Target, a peptidylprolyl isomerase: MAAAVPQRAWTVEQLRSEQLPKKDIIKFLQDHGSDSFLAEHKLLGNIKNVAKTANKDHLVTAYNHLFESKRFKGTETISKVSEQVKNVKLNDDKQKDSKSEETLDEGPPKYTKSVLKKGDKTNFPKKGDVVHCWYTGTLPDGTVFDTNIQTSSKKKKNAKPLSFKVGVGKVIRGWDEALLTMSKGEKARLEIEPEWAYGKKGQPDAKIPPNTKLIFEVELVDID

Starting binder, a 63-residue minibinder: GEEELEYYMRQFMFQMRMQMAYLEQGGASEEDYRDFREFMREGMREYRRLRREVERERAEAAQ

Predicted complex (target, then binder):
């Protein structure tokens, strides 16, 4: 059962009219366009900030393209991406307008680490290094919520380690803290309290409930 | 192929969620938000590349 197909709300003349604010057009596009469509047209993010960079010609082009391509929300991409990206309102709300507070919660670590396979004990990543990891994430009840390890021979040739800069907020804090203590080749089991994982919100689309401890097995395969 | 696209998207989504969790904790800098926007832009670029590859493969299989 398909959801109702969005209908055009405005003519091109109305879209260019001063009576129709850019913010209303942006909201319409964000409500109805798939996330890949919105990314392509640079329409992701806070409406106020998008309105600063988008002009009416841009919005008319995107509006027409939405209906010509039929790239409506939930129709073109693998649904996980579309659902996650549409919730990214933080792109521009936390710019420099509030003095960013780099204060640290220096309380006890909100994770534990158990070594499963020793690394070389000499090559540890530094903050900002690019690391490459295999991982499996599990809820406390044993449910695997995500992994980049492929066990099927059909899929193994496409598997690649996850790569990111460590220690600079590209991953949850529990990972950032743990990986700085791991040497190249090390595999570890991490138990990460919700405060250093997904917190009070959880990640409903990834089936992670609020206030949930996460268990990861992470293997650090390389440091660039 | 379709399997490569699905695998890429799953890893992309995983990392996106982790960065969103960091950004939502408050204290993220403007640079962190710019980096996240660039991460999303590059991720969508790679998604489109892989999708085109899948569409090409489907067209060849339908010949």

The site is a hydrophobic pocket lined by target Tyr135, Leu162, Val171, Ile172, Trp175 and Phe216. The binder's first helix lies across it, inserting Phe14 and Met18, while binder Tyr7 and Gln11 hydrogen-bond to the rim. From the second helix, binder Asp35 forms a salt bridge with target Lys170.

Each variant is built on the parent, the best design so far. All structures and binding effects here are computed and would need confirming by experiment.

## Variant 1

Replacing phenylalanine 14 with lysine and alanine 21 with tryptophan is predicted to be very harmful to binding. In the parent, binder Phe14 sits among target Tyr135, Trp175 and Phe216, and binder Ala21 rests against target Tyr198. The variant cannot be placed reliably. Burying a charge and crowding a tight spot are both plausible causes.

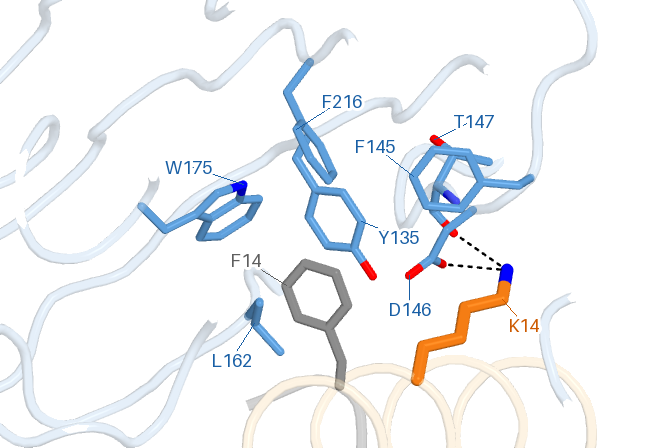
Phenylalanine 14 (gray) to lysine (orange), with target residues including Tyr135, Trp175 and Phe216 in blue. Throughout, dashed lines are the polar contacts of just the one model drawn; only those that persist from model to model count as bonds in the text.

## Variant 2

Once tyrosine 22 goes to phenylalanine and phenylalanine 36 to serine, predicted binding stays at the parent's level. Binder residue 22 still meets target Gly169, so its hydroxyl looks dispensable, and residue 36 has no lasting target contact in either form. The parent is kept.

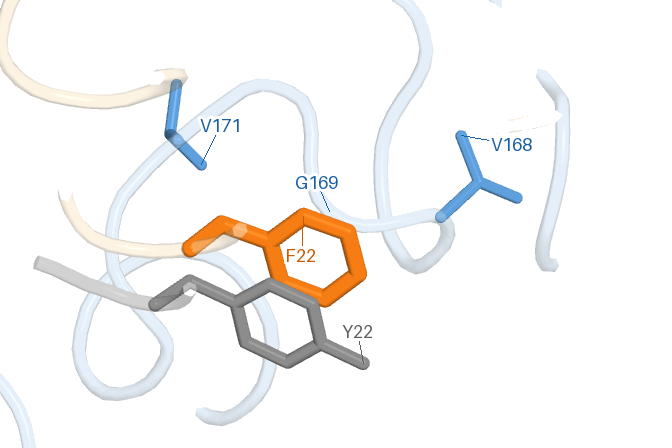
Tyrosine 22 to phenylalanine, with target Val168, Gly169 and Val171.

## Variant 3

With tyrosine 7 to asparagine and glycine 27 to asparagine, we'd expect binding on par with the parent's. Binder Tyr7 hydrogen-bonds to the backbone of target Asn148 and Lys160, whereas the shorter Asn7 only grazes the rim. Binder Arg10 and Gln11 also lose hydrogen bonds, and residue 27 stays off the target. These rim bonds may be worth little because water can substitute for them. The parent stays.

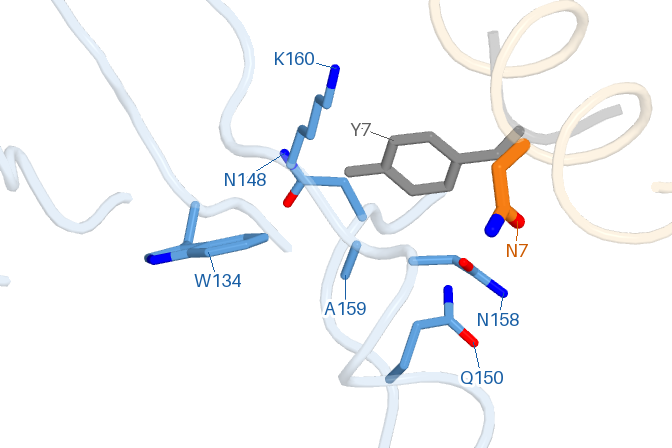
Tyrosine 7 to asparagine, with target Asn148, Gln150, Asn158 and Lys160.

## Variant 4

This variant takes glutamine 15 to leucine and glycine 26 to glutamine, and is predicted to bind more strongly than the parent. Binder Leu15 keeps the contact with target Leu162 and adds Phe164, a good nonpolar match. In the binder's loop, where glycine made no stable contact, Gln26 lies against target Arg173 and hydrogen-bonds to it and to the Glu195 backbone. Either replacement could account for the gain, and both are carried forward.

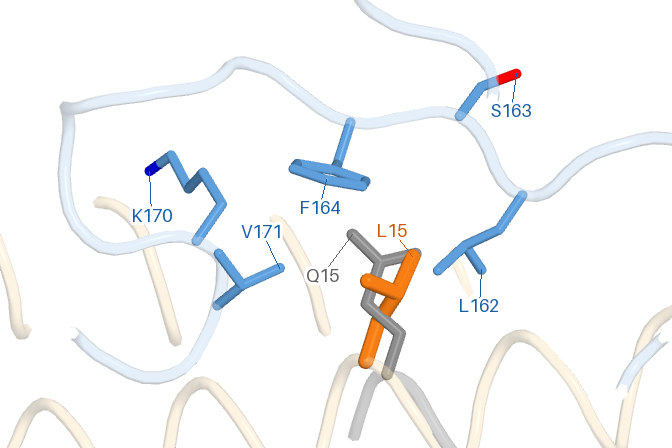
Glutamine 15 to leucine, with target Leu162, Phe164 and Val171.

## Variant 5

For modelled binding, tyrosine 7 to glutamine with glutamine 25 to asparagine is beneficial. Binder Gln7 keeps the hydrogen bond to the backbone of target Lys160 and trades the one at Asn148 for one at Asn158. Binder residue 25 only brushes the target before and after. A flexible amide may suit this rim, though the contacts do not clearly explain the gain. Both replacements join the parent.

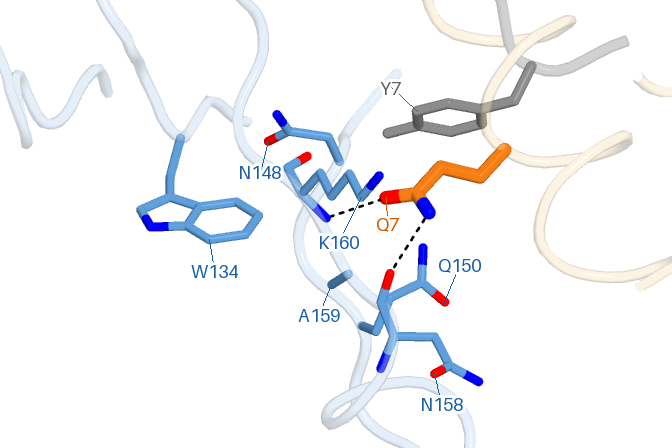
Tyrosine 7 to glutamine, with target Asn148, Asn158, Ala159 and Lys160.

## Variant 6

After changing methionine 16 to arginine and glutamine 19 to phenylalanine, the computed interaction is about as strong as before. Binder Arg16 forms salt bridges with target Asp35, Glu76 and Asp205, where methionine had no regular partner. Binder Phe19 leans on target Lys170 as glutamine did, and binder Met18 loses target Phe216. The new charge pairs may barely repay the cost of shedding water. Neither replacement is kept.

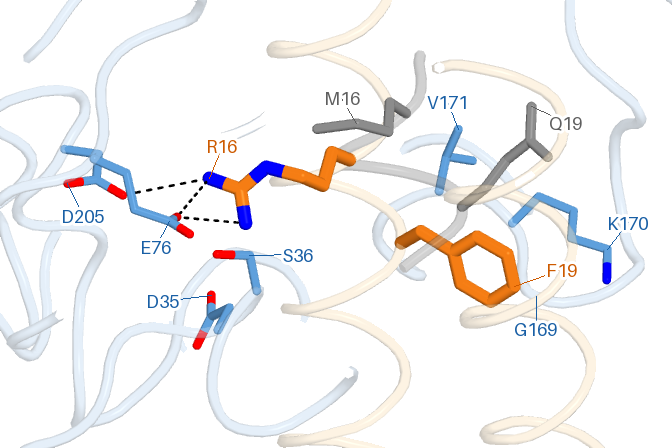
Methionine 16 to arginine and glutamine 19 to phenylalanine, with target Asp35, Glu76, Lys170 and Asp205.

## Variant 7

For tyrosine 8 to phenylalanine with methionine 16 to arginine, expected binding matches the parent's. Binder residue 8 stays out of the interface. This time binder Arg16 merely skims target Val81, suggesting that its earlier salt bridges are not dependable. The parent is unchanged.

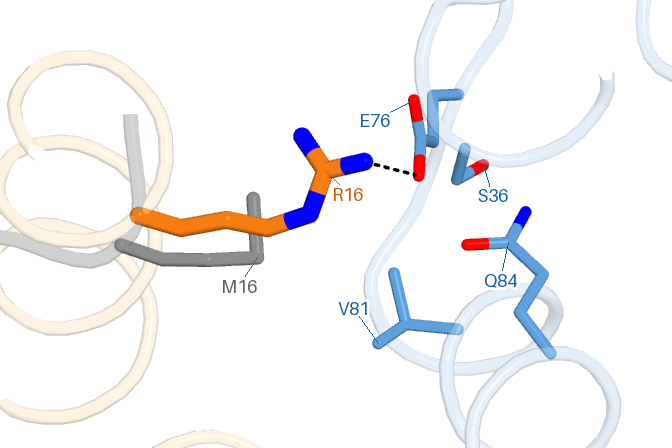
Methionine 16 to arginine, with target Glu76, Val81 and Gln84.

## Variant 8

Next come leucine 15 to aspartate and serine 29 to histidine. This binder is predicted to bind far more weakly than the parent and is dropped. No trustworthy bound structure emerges. Binder Ser29 had no settled target contact, so the likelier cause is a carboxylate facing nonpolar target Leu162 and Phe164.

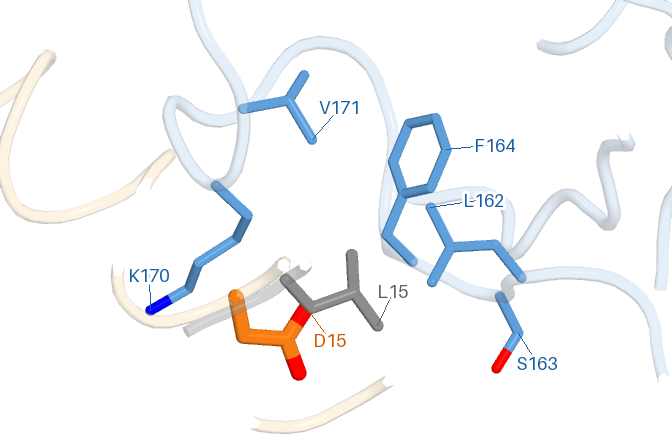
Leucine 15 to aspartate, with target Leu162, Phe164 and Val171.

## Variant 9

Glutamine 19 to phenylalanine with valine 54 to alanine is inconsequential for predicted binding. Binder Phe19 again lies along target Lys170, apparently offering no more than glutamine, and residue 54 is outside the interface. Binder Met18 again parts from target Phe216 without evident cost. The parent stands.

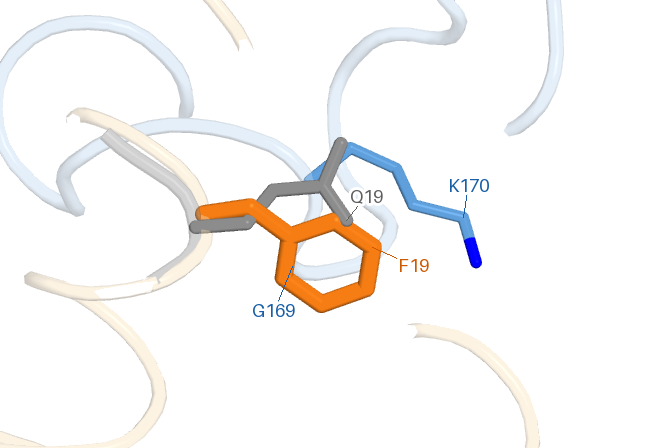
Glutamine 19 to phenylalanine, with target Gly169 and Lys170 and the parent overlaid on the variant's pose.

## Variant 10

Once alanine 21 becomes leucine and phenylalanine 36 becomes isoleucine, the modelled interaction is severely undermined. Binder Ala21 touches only target Tyr198, while Leu21 also reaches Ile172 and Ala197. The binder shifts, and its Phe14, Arg17 and Met18 lose target Asp146, Gln203 and Phe216, respectively. Binder position 36 remains off the target and tolerated serine earlier, so extra bulk at 21 probably levers the helix out of place. The variant is discarded.

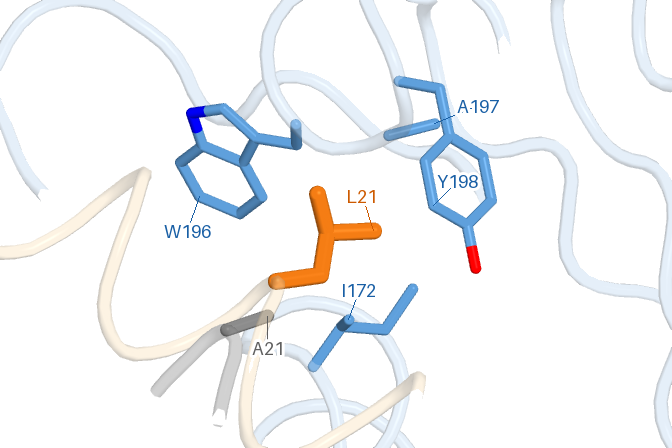
Alanine 21 to leucine, with target Ile172, Ala197 and Tyr198.

## Variant 11

With arginine 10 to proline and tyrosine 33 to histidine, we'd expect binding much like the parent's. Binder residue 10 gives up faint contacts around target Thr147, and binder His33 picks up target Val88. Proline usually strains a helix, and the contacts do not show why it is tolerated here. The parent is retained.

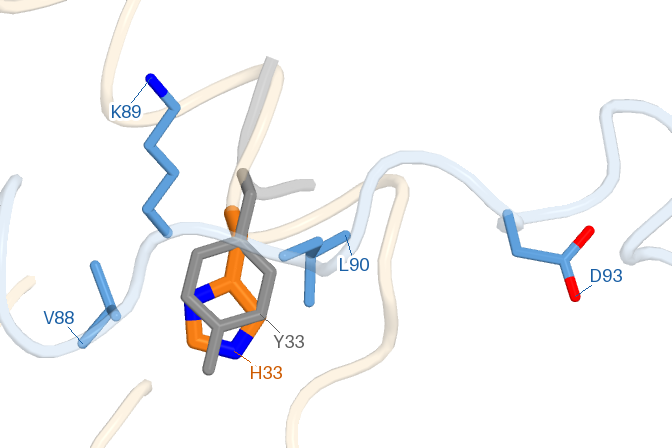
Tyrosine 33 to histidine, with target Val88, Lys89 and Leu90.

## Variant 12

This variant takes glutamate 3 to phenylalanine and alanine 28 to glutamate, and is computed to bind about as strongly as the parent. Binder residue 3 exchanges a hydrogen bond to target Asn158 for packing against Gln150, Lys155, Asn158 and Ala159. Binder Gln7 also loses its bond to target Asn158, and binder residue 28 remains marginal. Packing gained may offset bonding lost. Neither replacement goes forward.

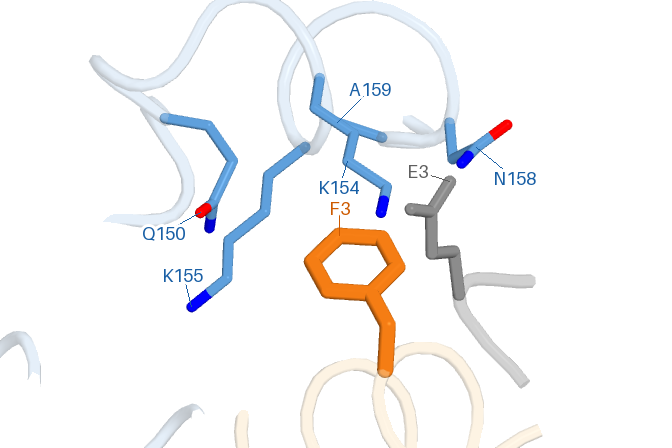
Glutamate 3 to phenylalanine, with target Gln150, Lys155, Asn158 and Ala159.

## Variant 13

For predicted binding, glutamine 19 to tryptophan with glutamate 30 to glutamine is harmful. Binder Trp19 still meets target Lys170, and binder Gln30 gains a hydrogen bond to the backbone of target Leu44. However, the binder moves, separating its Gln26 from target Arg173 and its Met18 from target Phe216. The latter loss was tolerated in the Phe19 variants, so losing Arg173 is the likelier cost, though either replacement could drive the movement. The parent stays.

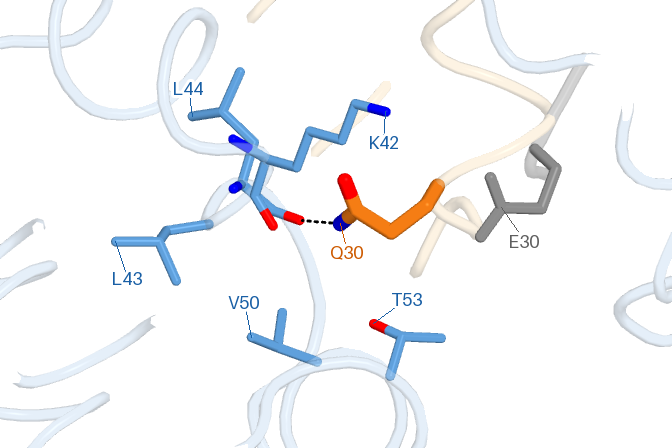
Glutamate 30 to glutamine, with target Lys42, Leu43 and Leu44 and the parent overlaid on the variant's pose.

## Variant 14

After changing phenylalanine 14 to methionine and alanine 21 to tryptophan, the computed interaction is greatly weakened. The binding geometry is too uncertain to read. Methionine keeps binder position 14 nonpolar, yet the result resembles variant 1. That casts suspicion on the shared Trp21 beside target Tyr198, although both variants also remove the binder's Phe14 ring. The parent is kept.

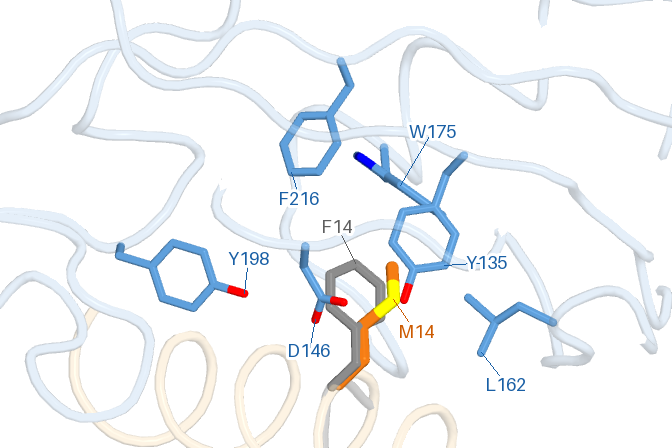
Phenylalanine 14 to methionine, with target Tyr135, Trp175 and Phe216 and the variant overlaid on the parent's pose.

## Variant 15

For methionine 9 to arginine with leucine 15 to phenylalanine, we'd expect much weaker binding than the parent's. Binder residue 9 loses its nonpolar contact with target Ile78. Binder Phe15 reaches target Val171 as well as Leu162 and Phe164, but the binder repositions and its Gln7, Arg17 and Met18 all shed contacts. An oversized ring, the loss of Ile78 or both may be responsible. Neither replacement is adopted.

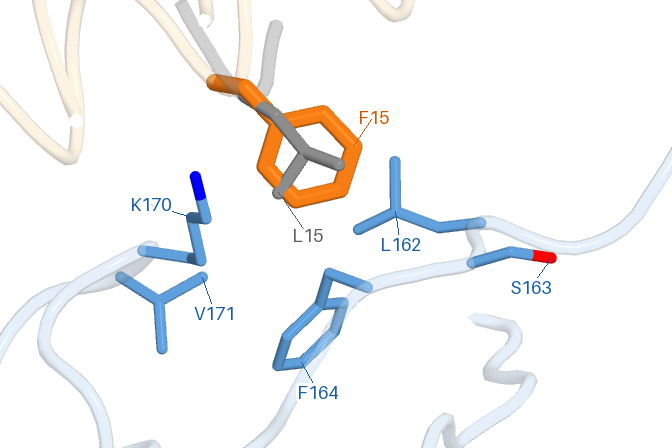
Leucine 15 to phenylalanine, with target Leu162, Phe164 and Val171.

## Resulting design

The best design is variant 5, which carries Gln7, Leu15, Asn25 and Gln26 and is predicted to bind far better than the starting binder.

Its sequence: GEEELEQYMRQFMFLMRMQMAYLENQGASEEDYRDFREFMREGMREYRRLRREVERERAEAAQ

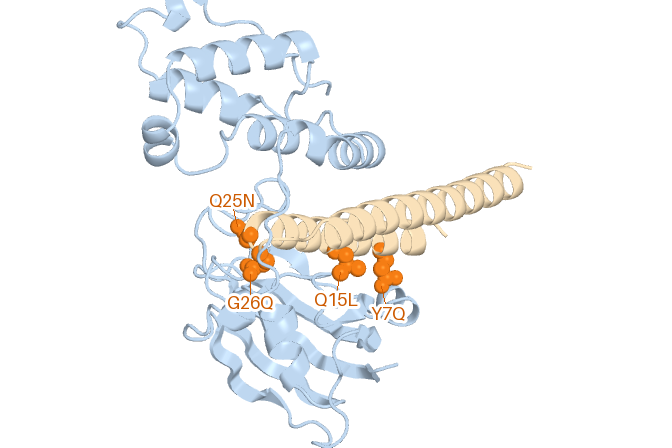
The whole final complex, with the target pale blue, the binder pale orange and side chains that differ from the start as orange spheres.

## What the target wants

The predictions favor a helix that presents a closely fitting nonpolar face to the pocket. Binder Phe14 and Met18 sit against target Trp175 and Phe216, and a medium-sized leucine at binder position 15 covers target Leu162 and Phe164. Binder position 21 appears to need a side chain as small as alanine beside target Tyr198, and binder Met9 on target Ile78 may be worth preserving.

At the rim, the favored design uses neutral hydrogen-bonding side chains: binder Gln7 and Gln11 reach the target backbone around Lys160, and binder Gln26 engages target Arg173 and Glu195. Because replacements come in pairs, these individual roles are inferences.

Added salt bridges or aromatic packing at the edges bring no predicted gain. The predictions argue against charge at binder position 14 or 15, extra bulk at 21 and possibly 15, and changes that pull binder Gln26 away from target Arg173.